A nanobody against an Arm DNA-binding domain

A glutamate on a helix was the most distinctive residue of this site, its carboxylate met by both a salt bridge and a hydrogen bond from the starting nanobody. It belonged to an Arm DNA-binding domain-containing protein from Pseudomonadota. All structures and changes in binding described here were computed, and none was checked by experiment.

Target sequence: MLTNLALKALKPEPKPYKKSDGGGLFILVEANGSKLWRFTYRHKGKQKLLSGGRFPQVSLVEARAWREMMKHQLALGLDPSEERRKEAEATSVGEGSSFEDVAREWLEARMLS

Starting nanobody, numbered sequentially rather than by an antibody scheme: QVQLQESGGGLVQAGGSLRLSCAASGSSIRYRAMGWYRQAPGKEREFVATISQVGRTNYADSVKGRFTISRDNAKNTVYLQMNSLKPEDTAVYYCAVGGLGPGSPRGEYVYWGQGTQVTVSS

That glutamate, Glu87, paired with the binder's Arg32 in CDR1 and Tyr111 in CDR3. Also in CDR3, Leu100 lay against target Met69, Glu83 and Glu87, and Pro102 against target Gly52, Val58 and Trp66. Every mutation below was made in the binder, on the best design so far, called the current lead.

The first variant changed tyrosine 31 to phenylalanine, arginine 32 to serine and leucine 100 to phenylalanine, and its predicted binding was far weaker. No reliable pose emerged. Tyr31 had rested on target Glu68, Met69 and His72, and serine could not replace the Arg32 salt bridge, but the blame could not be divided among the mutations.

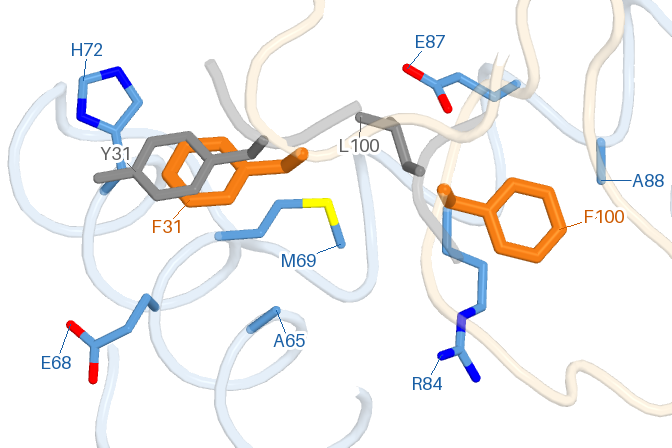
Leucine 100 and tyrosine 31 to phenylalanine, near target Met69, His72 and Glu87, with old side chains gray, new ones orange and target residues blue. Here and below, any dashes link polar atoms that lie close in one sampled model; the discussion ignores those that don't recur across predictions.

Glycine 101 to asparagine with serine 104 to threonine, both in CDR3, was predicted to improve binding, and the variant became the current lead. Glycine had only grazed target Trp66 and Arg84, whereas asparagine, whose amide oxygen suits a guanidinium group, hydrogen-bonded to Arg84. Position 104 made no lasting contact either way. The new bond was a plausible cause, though the pose also moved and neither mutation was tested alone.

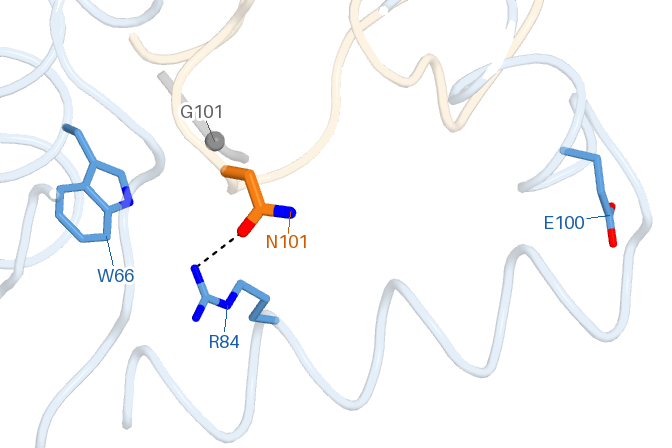
Glycine 101 to asparagine, beside target Trp66 and Arg84.

Leucine 100 to isoleucine ranked worse. Isoleucine kept the leucine's packing partners and added target Arg84, but the backbone hydrogen bond switched from target Trp66 to Glu87, and binder Tyr111 lost its hold on Glu87. Branching nearer the backbone may have reseated the loop.

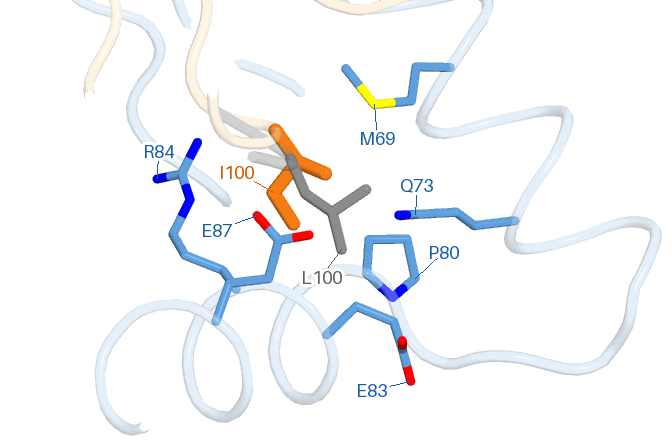
Leucine 100 to isoleucine, among target Met69, Glu83, Arg84 and Glu87.

Tyrosine 109 to aspartate was expected to reduce affinity sharply. The variant had no dependable pose, although this CDR3 tyrosine had made no steady target contact. Perhaps the ring supported the loop, or a negative charge was unwelcome near target Glu87.

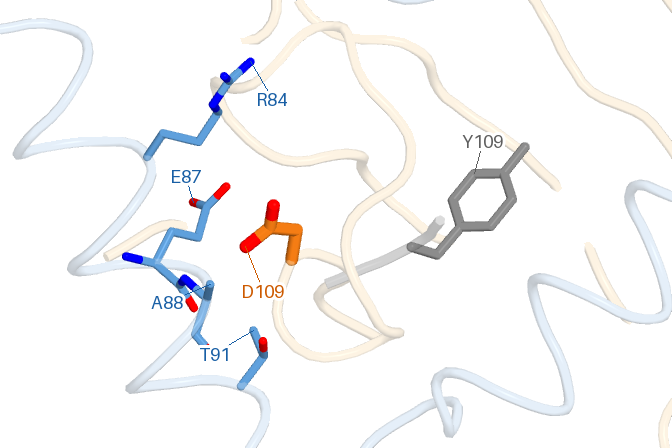
Tyrosine 109 to aspartate, laid onto the earlier pose near target Arg84, Glu87 and Thr91.

Arginine 56 to glycine, proline 102 to leucine and tyrosine 111 to leucine together ranked far worse. The complex could not be modelled with confidence. Arg56, in CDR2, had by then only brushed target Ser59 and Glu62, so the likelier losses were the proline's fit against target Trp66 and the tyrosine's hydrogen bond to Glu87.

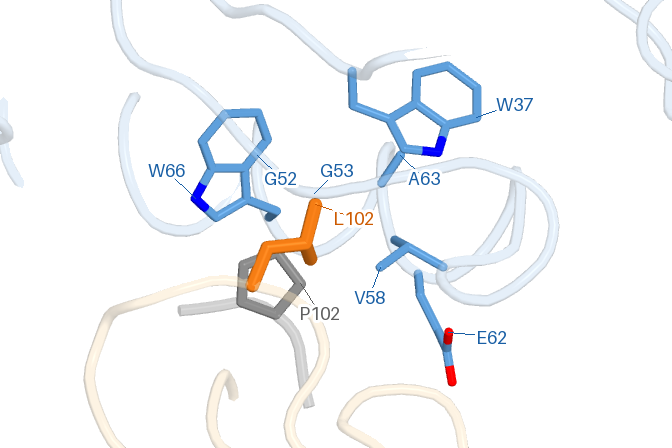
Proline 102 to leucine, near target Gly52, Val58 and Trp66.

With leucine 100 to histidine, predicted binding was weaker. The pose was uncertain, but a flat, polar ring probably substituted poorly for leucine against target Met69 and the aliphatic stems of Glu83 and Glu87.

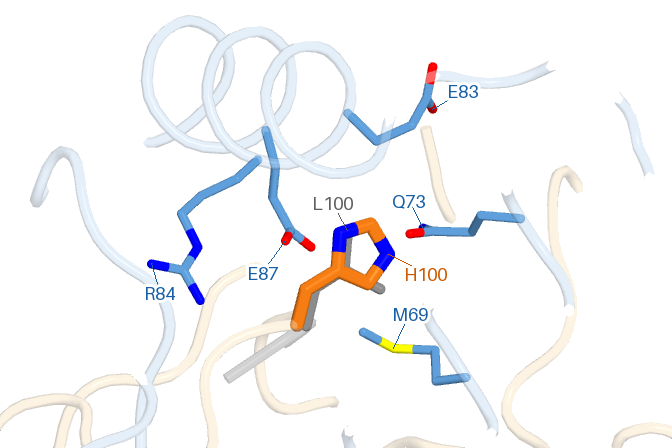
Leucine 100 to histidine, near target Met69, Glu83 and Glu87.

Tyrosine 109 to threonine with valine 110 to tyrosine was predicted to impair binding severely, and gave no trustworthy pose. Val110 had sat against target Glu87 and Thr91, where a large ring might not fit. Since threonine is uncharged, a loss of support from Tyr109 would account for both variants at that position better than repulsion alone.

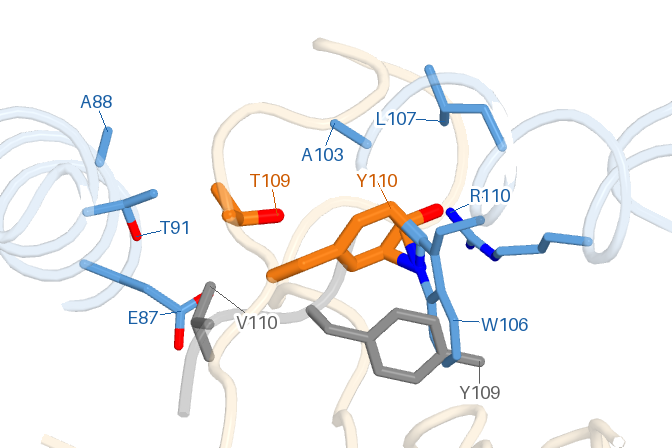
Valine 110 to tyrosine and tyrosine 109 to threonine, near target Glu87, Ala88 and Thr91.

Arginine 30 to valine, threonine 50 to asparagine and glutamate 108 to glutamine, one in each CDR, ranked better and were carried forward together. None of the original residues had engaged the target steadily, and in the shifted pose only Gln108 touched it, lightly, at Val93. The contacts did not explain the gain.

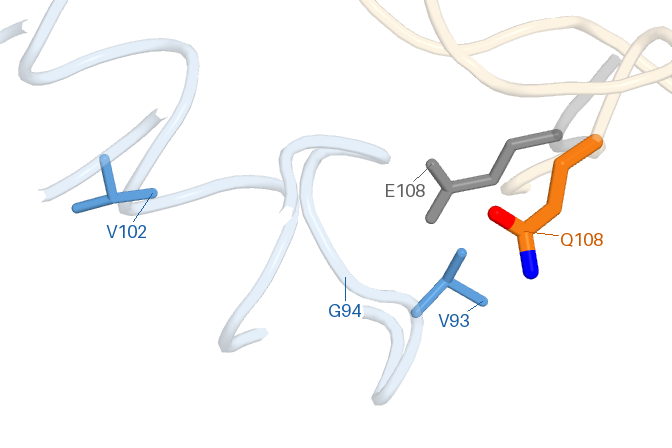
Glutamate 108 to glutamine, near target Val93 and Gly94.

Methionine 34 to valine was expected to enhance affinity, and this variant took over as the current lead. Neither side chain held the target. Position 34 usually faces a nanobody's core, so the smaller residue may have resettled CDR1. As the pose moved, binder Ser28 gained a hydrogen bond to target His72, while Arg56 lost a salt bridge to target Glu62 that had come and gone between designs.

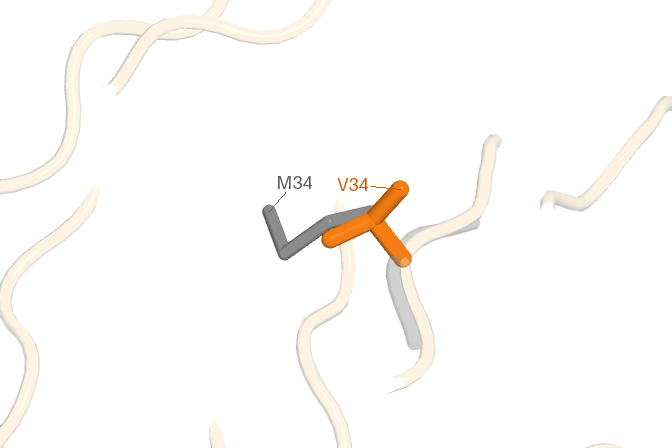
Methionine 34 to valine, with the old binder laid onto the new pose and no target residue close enough to draw.

Valine 54 to isoleucine, in CDR2, gave stronger predicted binding and was kept. Both residues lay against target Val61 and Glu62, and the extra carbon probably covered that helical surface more fully. With the accompanying shift, binder Leu100 also reached target Gln73.

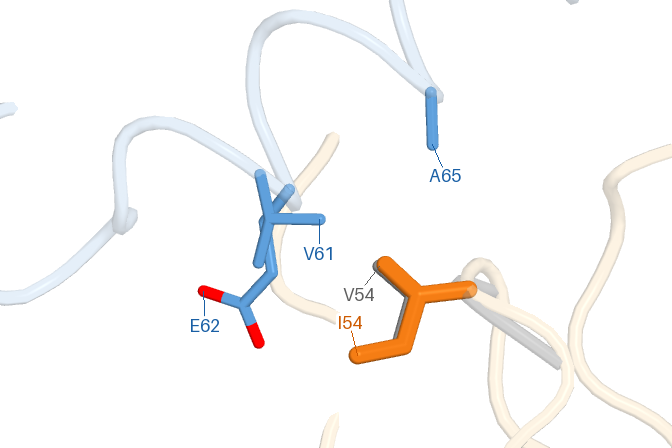
Valine 54 to isoleucine, against target Val61, Glu62 and Ala65.

Alanine 33 to proline with arginine 56 to serine left predicted binding about the same, so the current lead stood. Proline just reached target Met69, and position 56 had no stable partner before or after. Binder Leu100 added packing against target Arg84, without evident benefit.

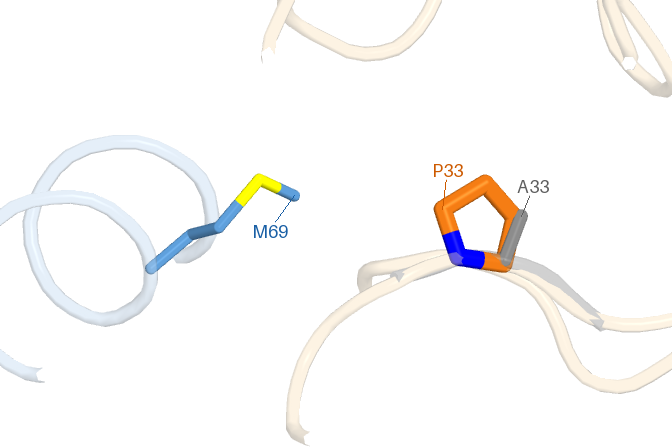
Alanine 33 to proline, near target Met69, with the old binder laid onto the new pose.

Proline 105 to serine, in CDR3, ranked worse. Neither residue made a persistent contact, and the altered pose actually brought binder Asn101, Thr104 and Val110 against target Arg84, Gly96 and Val93, respectively. These additions left the decline unexplained.

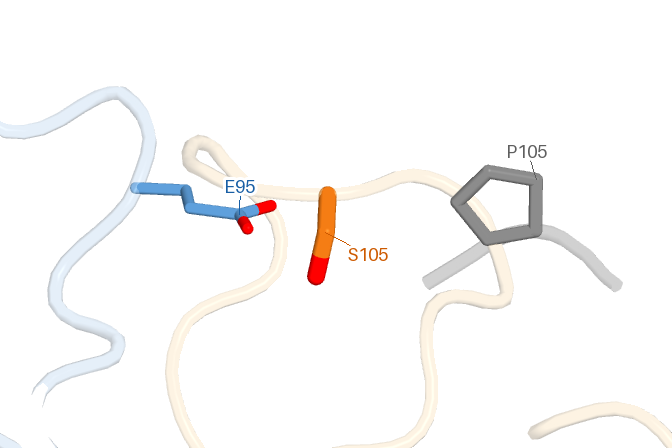
Proline 105 to serine, near target Glu95, with the old binder laid onto the new pose.

Proline 102 to methionine was predicted to impair binding. Methionine retained target Gly52, Val58 and Trp66 and extended to Trp37 and Ala63, as the pose adjusted. Proline's compact, rigid ring apparently served this hydrophobic patch better than a longer, flexible chain.

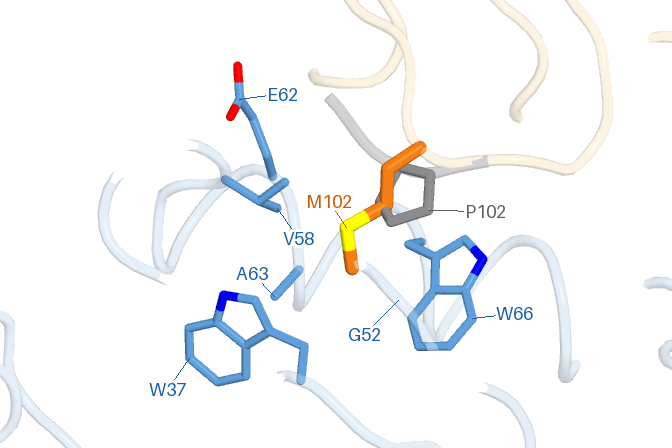
Proline 102 to methionine, among target Trp37, Val58, Ala63 and Trp66.

For tyrosine 31 to phenylalanine with asparagine 101 to isoleucine, predicted binding was much weaker. Phenylalanine kept the tyrosine's partners, while isoleucine could only lean on target Arg84 without hydrogen-bonding to it. Binder Val30 also slipped from target His72, and Leu100 from Gln73. The lost bond was an obvious suspect, but the missing hydroxyl could not be cleared, since both variants containing Phe31 fared badly.

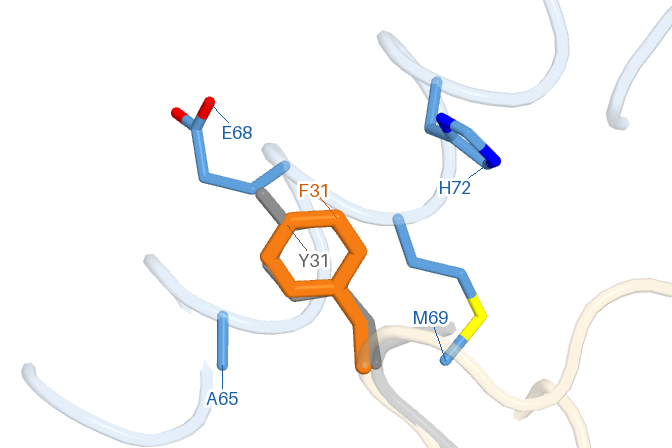
Tyrosine 31 to phenylalanine, beside target Glu68, Met69 and His72.

Alanine 33 to proline with proline 105 to serine ranked about level with the current lead and was not kept. Neither position engaged the target. Binder Leu100 gained contact with target Arg84, while framework Gln1 left target Ala90.

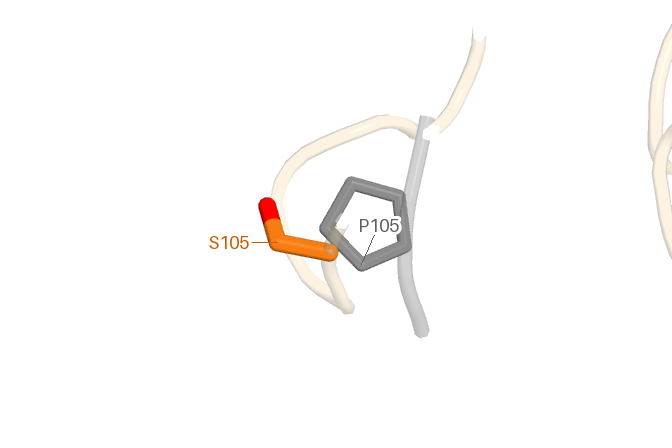
Proline 105 to serine, with no target residue close enough to draw.

Arginine 56 to serine with proline 105 to serine was expected to enhance affinity, and both were adopted. Neither position had a steady contact before or after. Binder Leu100 again met target Arg84, but it had also done so in variants that brought no gain. Ser105 had been unfavorable alone and Ser56 neutral alongside Pro33, so the benefit seemed to depend on the combination.

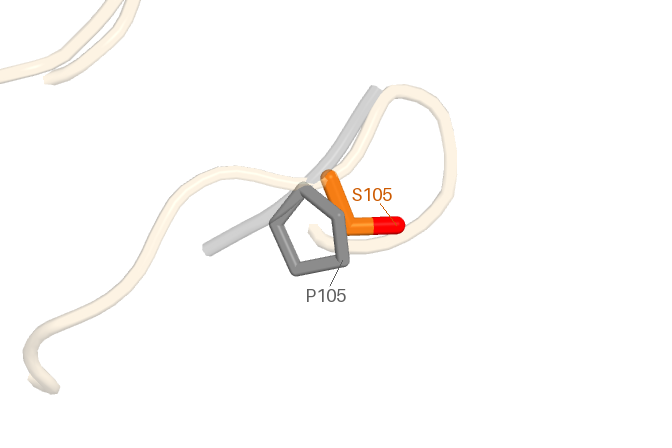
Proline 105 to serine, in the variant carrying Ser56, with no target residue close enough to draw.

This last variant was the best overall, with a confidently modelled interface and far stronger predicted binding than the start. It carried Val30, Val34, Asn50, Ile54, Ser56, Asn101, Thr104, Ser105 and Gln108.

Final nanobody: QVQLQESGGGLVQAGGSLRLSCAASGSSIVYRAVGWYRQAPGKEREFVANISQIGSTNYADSVKGRFTISRDNAKNTVYLQMNSLKPEDTAVYYCAVGGLNPGTSRGQYVYWGQGTQVTVSS

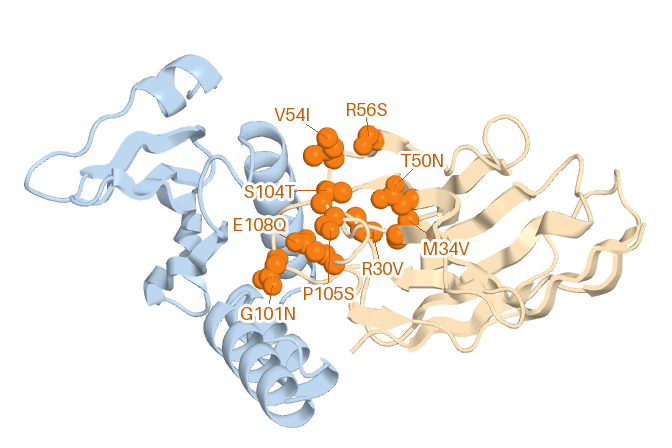
The final complex, with the target pale blue, the binder pale orange and side chains differing from the start as orange spheres.

The predictions favored a binder centered on CDR3. Position 100 needed leucine against target Met69, Met70, Gln73 and the opposing helix, with backbone hydrogen bonds to Trp66 and Glu87. Position 102 suited a compact proline beside target Trp66, and position 101 a hydrogen-bonding asparagine for Arg84. The favored designs kept Arg32 and Tyr111 on target Glu87, Tyr31 and Ser28 at His72, and a hydrophobic isoleucine at 54 against Val61. The changes to avoid were rings or beta branching at 100, longer chains at 102, removal of the polar partners of Glu87 and Arg84, and replacement of Tyr109, even though it made no steady contact with the target.